# Mutating a minibinder against a HicB-like antitoxin

The target is a bacterial protein containing a HicB-like antitoxin domain.

Target sequence: MNENYIYPIKIKKEEGVFLITFPDFPEQMTEAEEESGVIRSAQEVLALCIIENEEQGIENPEPSMESALELEKGEKIVYVHVWMPYFRTITKEIYVKKTLTIPQRLDLLAKEKNINFSAVLVNGLKQELGLIDVQQQALDLARELRQELERFRTVREAFEKDRNTD

Starting minibinder: SEAEEILDEMIKYFEKNKEELKKGGSEEEYEILRYIFKLLRIIARMDVSPKIKRMVRRLMKILKDIIDALKKYNERERRKNGLPPR

Predicted complex (target, then binder):
Amino acid sequence: MNENYIYPIKIKKEEGVFLITFPDFPEQMTEAEEESGVIRSAQEVLALCIIENEEQGIENPEPSMESALELEKGEKIVYVHVWMPYFRTITKEIYVKKTLTIPQRLDLLAKEKNINFSAVLVNGLKQELGLIDVQQQALDLARELRQELERFRTVREAFEKDRNTD
Amino acid sequence: SEAEEILDEMIKYFEKNKEELKKGGSEEEYEILRYIFKLLRIIARMDVSPKIKRMVRRLMKILKDIIDALKKYNERERRKNGLPPR
């Protein structure tokens, strides 16, 4: 397992954000709202790509040389160092054991329904800490995405029909 | 999860149709894709699972390529009709 990687990224400011693309991981992109966040955002994506390749037994690509990269107007190249020990710790949840007591009646009822005690505790703590139910919010947005996909398909079908009948 | 299934469906649709969509489309299609991209941007900034983040970023890349192509297409069509660029 190699612990240090350096890859080029392409940066372009567009519509008030910094767009980040990855020549050596061309299926990926990310954004940063401010220039100060560009490097960290890029490091996070690179680290995840590297971890995924390691898990699949795929070798990571050799970094592209600057001379092999073509830039569009407004793009800049920056080489980004990724120190993997750090990113391995922030992408891996470390679980601790907690010994608790609860009313016996609740224990019996929860066991009858096959409730995952750890999951319920984690969710309850997130709520008390003000860590909003991100899963539900993400699901609501994903459902809106599906609605917009269907709207797109409807509009696209009408466009293709009109174009073909001209 | 359901969110993952929806994102996978979208990735498959847009990957399959990417090259055809890049050839051109209506301005309404362009606006819908920009709205989808905006929603994906919101999800990408949330504290969601790494898998969901990866799927969102992949879908954003596919859509960005299509959106950029349609922007150029729309500019050419407006020029043909004597309209200013947007």

The structures and binding outcomes described here are all computed predictions, not measurements.

## Helix 3 and the end of helix 1

Q: What happens when the binder's arginine 54 is mutated to phenylalanine?

A: The variant ranks higher than the starting design and becomes the template, the best design so far, on which further mutations are made. In binder helix 3, Arg54 forms a salt bridge with target Glu52, whereas Phe54 rests against target Gln28, Leu48 and Cys49. Covering this partly nonpolar patch with a ring is probably worth more than the charge pair.

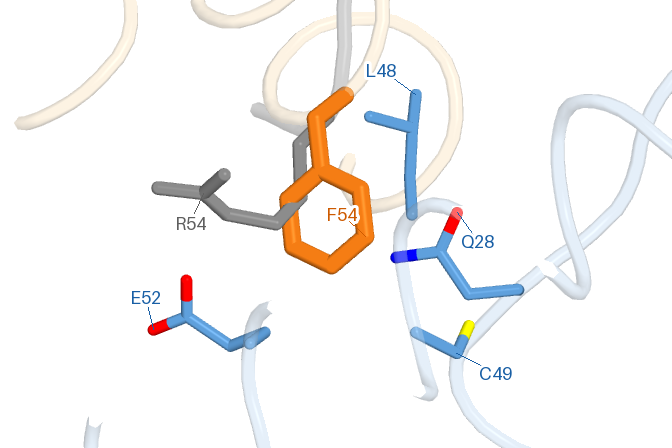
Arginine 54 to phenylalanine, with the old side chain in gray, the new one in orange, and target Gln28, Leu48, Cys49 and Glu52 in blue. These views use one predicted model apiece and draw its polar contacts as dashes; the description keeps to bonds found in a majority of the models.

Q: How does leucine 21 to isoleucine, in binder helix 1, compare?

A: It ranks about level with the template and is not kept. Both isomers touch target Phe152 and Arg156. Contacts gained elsewhere, including a backbone hydrogen bond from binder Glu20 to target Arg156, bring no clear benefit.

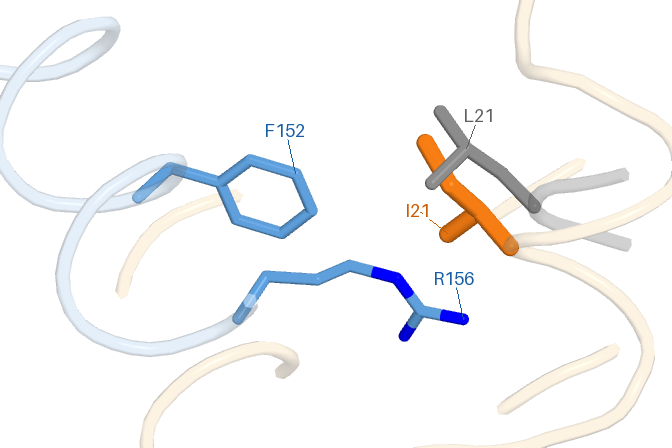
Leucine 21 to isoleucine, beside target Phe152 and Arg156.

Q: What does arginine 57 to tyrosine do in binder helix 3?

A: Predicted affinity increases, and this variant becomes the template. Arg57 touches only target Val45, while Tyr57 also lies against target Met29 and Thr30 and hydrogen-bonds to the latter. A ring with a polar group seems to suit this mixed surface, although binder Lys61 loses contact with target Pro26.

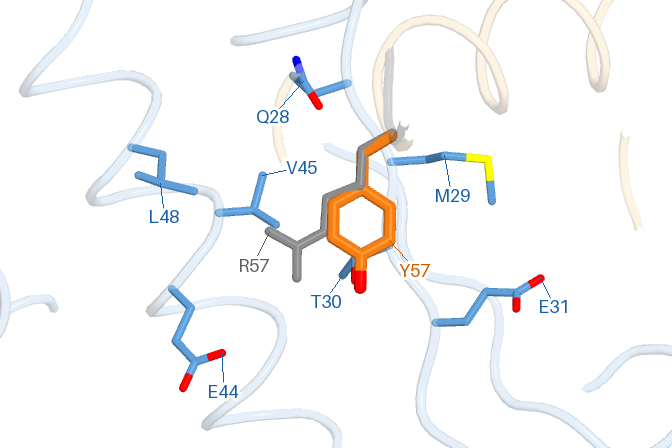
Arginine 57 to tyrosine, with target residues including Met29, Thr30 and Val45.

Q: What about the binder's leucine 21 to phenylalanine?

A: Predicted affinity is essentially unchanged, so leucine stays. The larger ring meets the same target residues, Phe152 and Arg156, and finds no new partner.

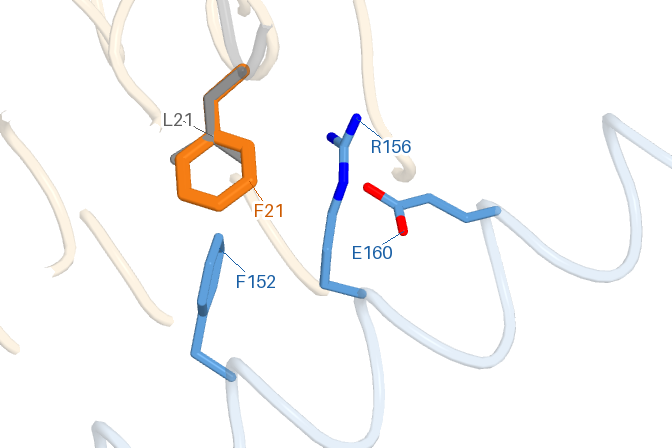
Leucine 21 to phenylalanine, near target Phe152, Arg156 and Glu160.

Q: And leucine 21 to valine?

A: The ranking holds steady, and the template stands. Valine still reaches target Phe152 and Arg156. Binder Glu20 gains a backbone hydrogen bond to that arginine, while binder Glu29 loses touch with target Phe159. Position 21 appears to accept hydrophobic side chains of several sizes.

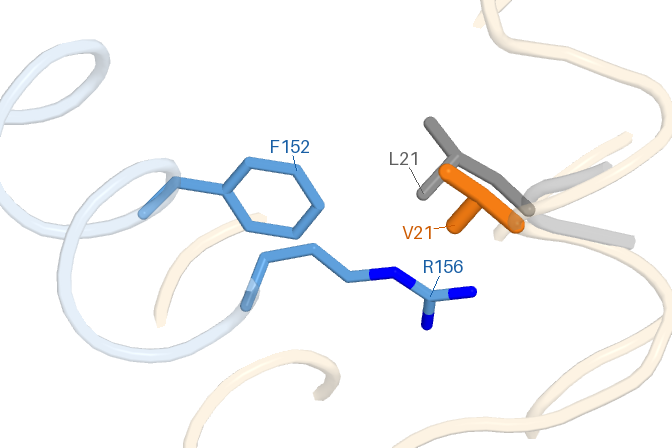
Leucine 21 to valine, next to target Phe152 and Arg156.

## Helix 2 and its neighbors

Q: What is the effect of isoleucine 36 to methionine, in binder helix 2?

A: This variant ranks alongside the template and is set aside. Methionine keeps isoleucine's contacts with target Leu145 and Glu148 and extends to Leu149. Binder Tyr57, however, loses its hydrogen bond to target Thr30, which may offset the added packing.

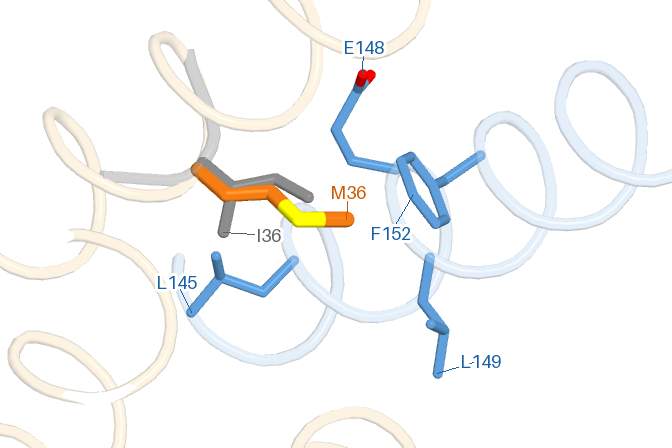
Isoleucine 36 to methionine, among target Leu145, Glu148, Leu149 and Phe152.

Q: How does tyrosine 35 to arginine fare in the same helix?

A: Predicted affinity hardly moves, and tyrosine remains. Tyr35 lies against target Glu144 and Glu148, with a hydrogen bond to Glu144. Arg35 instead forms a salt bridge with Glu148 but sits near the target's positive Arg151, so gains and losses plausibly cancel.

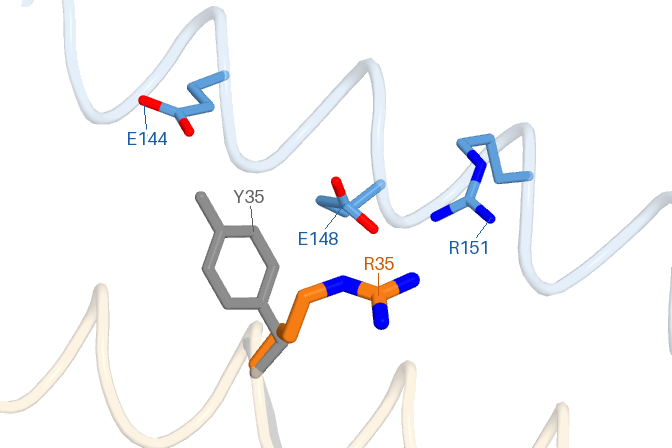
Tyrosine 35 to arginine, with target Glu144, Glu148 and Arg151.

Q: What comes of combining the binder mutations glutamate 29 to serine, isoleucine 36 to methionine and tyrosine 57 to histidine?

A: The combination ranks higher, and all three mutations enter the template. In helix 2, Ser29 retains contact with target Phe152 but gives up glutamate's contacts with Val155, Arg156 and Phe159, including the salt bridge to Arg156. Met36 again adds target Leu149. His57 stays against target Thr30 and Val45 and hydrogen-bonds to the backbone of Met29, where tyrosine bonds to Thr30.

The backbone bond and fuller packing may both help, but no single mutation can take the credit. Methionine alone makes no clear difference, and the other two are not tested separately.

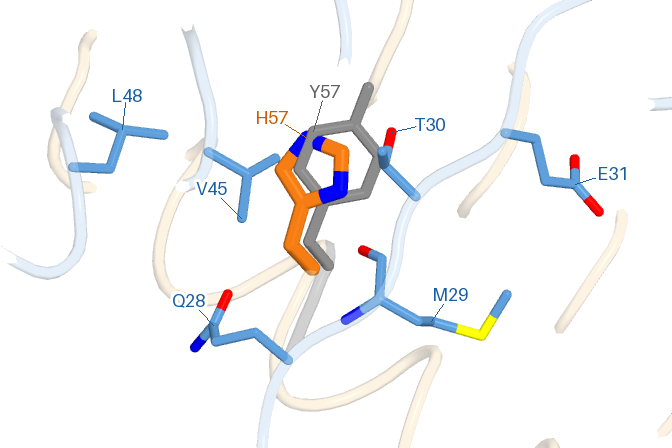
Tyrosine 57 to histidine, with target residues including Met29, Thr30 and Val45.

Q: What follows from arginine 45 to alanine, in binder helix 2?

A: The variant ranks much the same and is not adopted. Arg45 forms a salt bridge with target Glu33, whereas alanine has no lasting contact with the target. The pair may contribute little, as is common when water competes for charged groups.

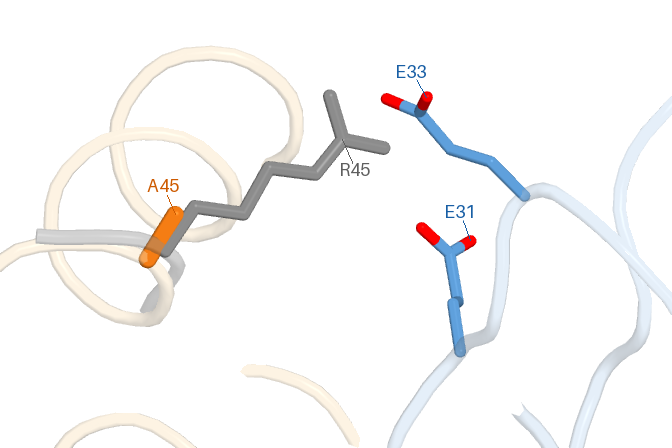
Arginine 45 to alanine, near target Glu31 and Glu33.

Q: How does the binder respond to glutamate 28 to alanine, also in helix 2?

A: Predicted affinity stays about level, so Glu28 is retained. Alanine loses the salt bridge to target Arg151 but still touches Val155, suggesting that this charge pair is dispensable too.

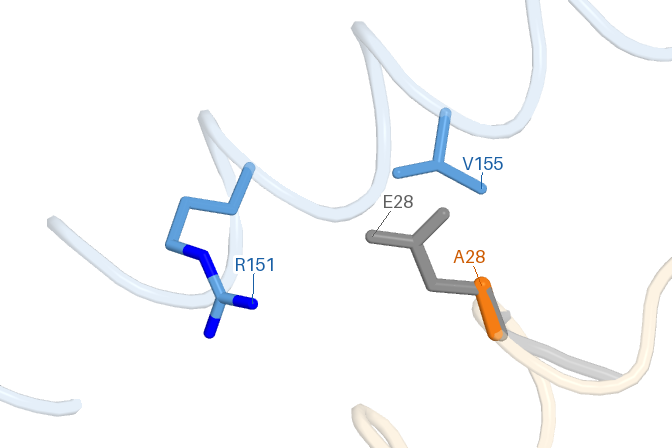
Glutamate 28 to alanine, beside target Arg151 and Val155.

## Along the target's long helix

Q: What does isoleucine 6 to glutamine do in binder helix 1?

A: It leaves the ranking about where it is and is not carried forward. Ile6 touches target Ala142, Arg143 and Arg146, while the polar glutamine keeps only Arg146. Binder Met10 also loses target Leu149. The contacts do not explain why these losses cost so little.

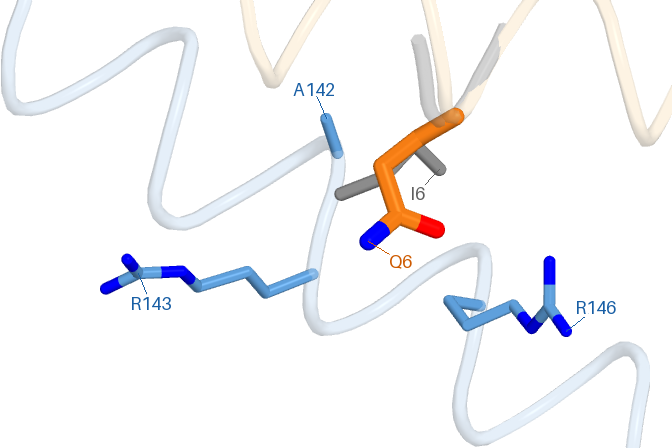
Isoleucine 6 to glutamine, with target Ala142, Arg143 and Arg146.

Q: What if the binder takes glutamate 9 to tyrosine, isoleucine 32 to valine and arginine 34 to glutamine together?

A: There is no clear shift in predicted affinity, and none is kept. In helix 1, Glu9 pairs with target Arg146 but lies near the like-charged Glu150, whereas Tyr9 touches target Leu149 and hydrogen-bonds to Arg153. In helix 2, Val32 keeps target Glu148, Arg151 and Phe152 but loses Val155, and Gln34 gives up the salt bridge to target Glu15. These effects may balance, or each may be small.

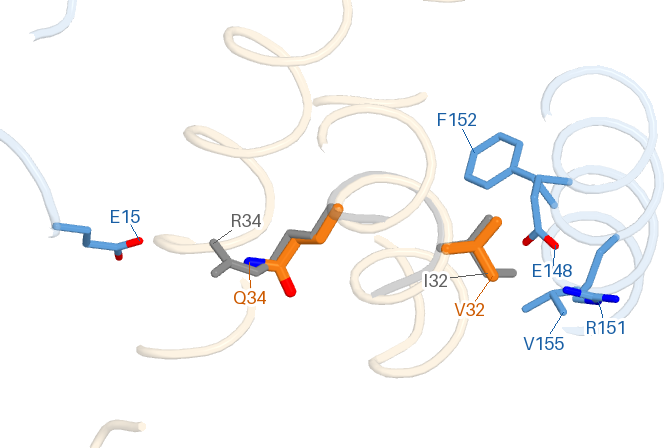
Isoleucine 32 to valine and arginine 34 to glutamine, with target Glu15, Glu148, Arg151, Phe152 and Val155.

Q: Where does the binder's methionine 36 to valine rank?

A: Roughly even with the template, which keeps methionine. Valine holds on to target Leu145 and Glu148 but falls short of Leu149, which binder Glu9 now touches. Methionine's extra reach therefore seems inessential.

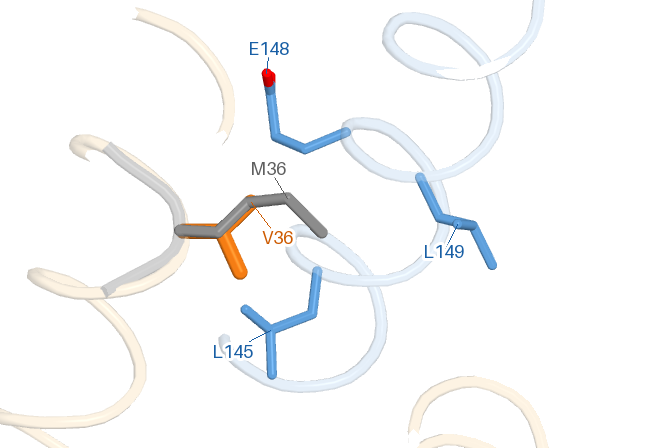
Methionine 36 to valine, beside target Leu145, Glu148 and Leu149.

## The binder's loops and flanking helices

Q: What is the result of valine 48 to tyrosine, in the loop between binder helices 2 and 3?

A: Predicted affinity is little changed, and valine stays. Val48 only grazes target Val134 and Ala138, while tyrosine settles against Ala138. That small surface may offer a ring too little to matter.

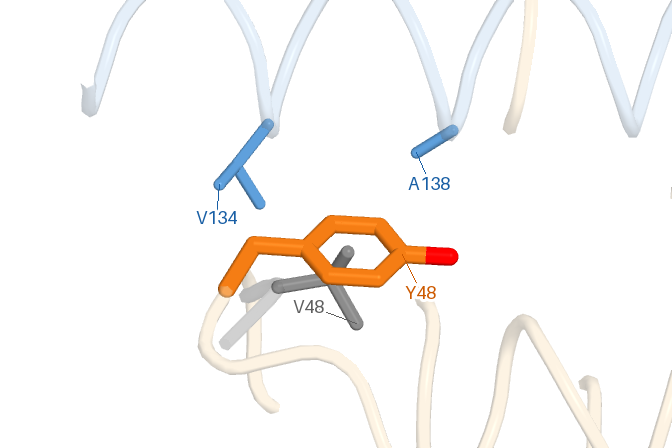
Valine 48 to tyrosine, near target Val134 and Ala138.

Q: How does a binder with leucine 21 to phenylalanine, arginine 34 to lysine and phenylalanine 54 to arginine compare?

A: It ranks lower, so the template is retained. Phe21 keeps leucine's contacts with target Phe152 and Arg156, and Lys34 loses the salt bridge to target Glu15. Arg54 regains its salt bridge with target Glu52 and still touches Leu48, but leaves Gln28 and Cys49.

Removing the ring at 54 is the likeliest cause, since introducing it alone raises predicted affinity, while earlier variants at 21 and 34 are neutral. This combined variant cannot establish that, however.

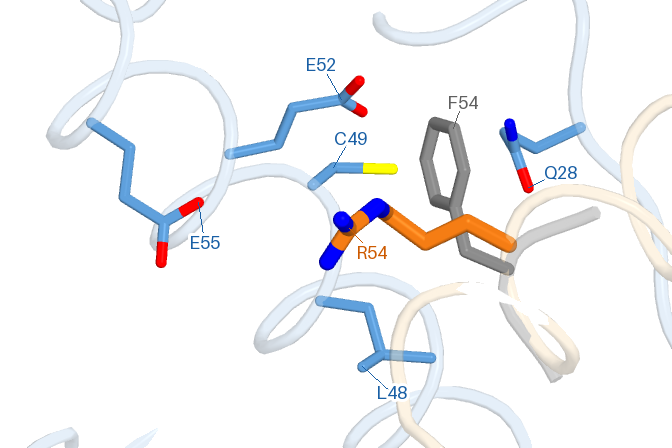
Phenylalanine 54 to arginine, with target Gln28, Leu48, Cys49, Glu52 and Glu55.

Q: What about glycine 24 to valine, in the loop between binder helices 1 and 2?

A: The variant ranks on a par with the template and is left behind. Valine preserves glycine's backbone hydrogen bond to target Arg156 and adds contacts with Phe159 and Arg163. These lie at the interface's edge, perhaps too exposed to add much.

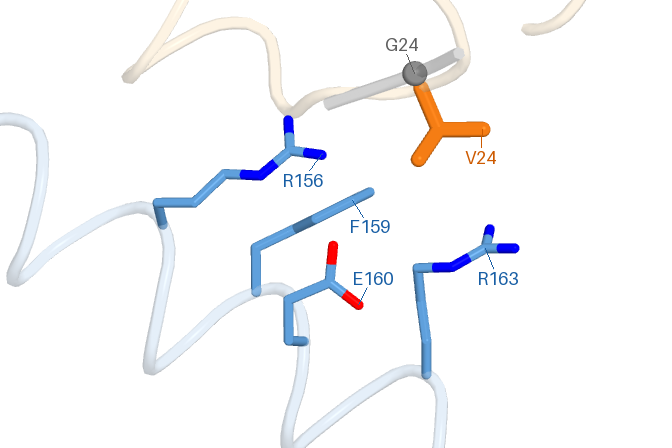
Glycine 24 to valine, near target Arg156, Phe159, Glu160 and Arg163.

Q: What happens with the binder's isoleucine 6 to leucine?

A: Predicted affinity remains about the same, and isoleucine is kept. Both side chains lie against target Ala142, Arg143 and Arg146, consistent with their similar size and chemistry.

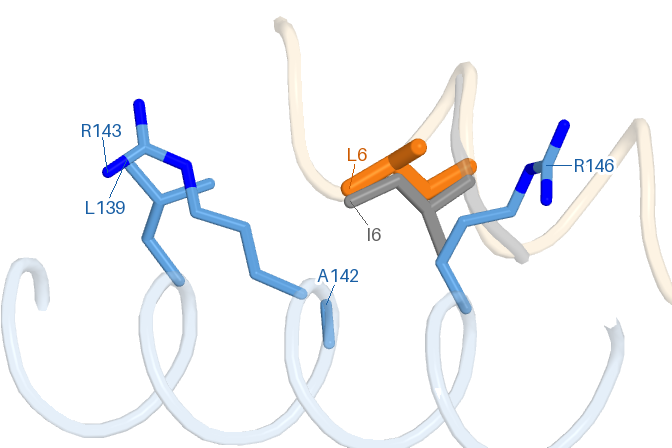
Isoleucine 6 to leucine, with target Leu139, Ala142, Arg143 and Arg146.

## The whole interface

The best design ranks far higher than the start, and its interface is predicted with confidence. It carries glutamate 29 to serine, isoleucine 36 to methionine, arginine 54 to phenylalanine and, by way of tyrosine, arginine 57 to histidine.

Final minibinder: SEAEEILDEMIKYFEKNKEELKKGGSEESYEILRYMFKLLRIIARMDVSPKIKFMVHRLMKILKDIIDALKKYNERERRKNGLPPR

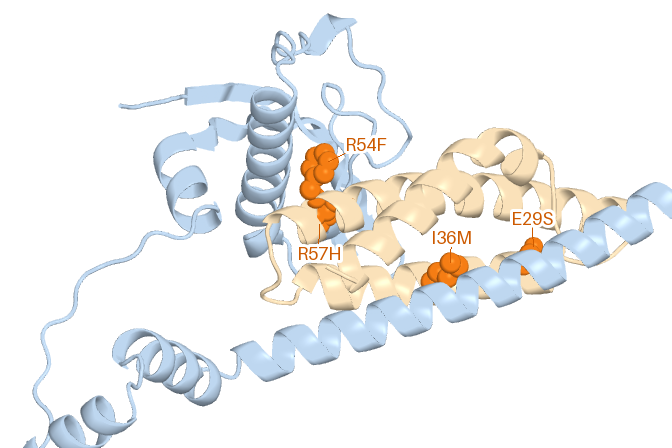
The final complex, with the target in pale blue, the binder in pale orange, and side chains that differ from the start as orange spheres.

The predictions most clearly favor rings over arginines at two positions in binder helix 3. Position 54 suits a nonpolar ring against target Gln28, Leu48 and Cys49. Position 57 suits a ring that can hydrogen-bond to the target strand at Met29 and Thr30, with histidine ranking best in the company of binder Ser29 and Met36.

In the models, a broad hydrophobic face carries much of the remaining interface. Binder Met10, Tyr13, Phe14, Leu21, Ile32, Leu33, Met36, Leu39, Leu40, Ile42 and Ile43 cover target Leu141, Leu145, Leu149 and Phe152. Most of these binder positions go untested, but 21 and 36 accept several nonpolar shapes.

The predictions show little preference for extra bulk at loop positions 24 and 48, or for the individual salt bridges at binder positions 28, 34 and 45. The trade they advise against is giving up the aromatic packing at position 54 for a charge pair.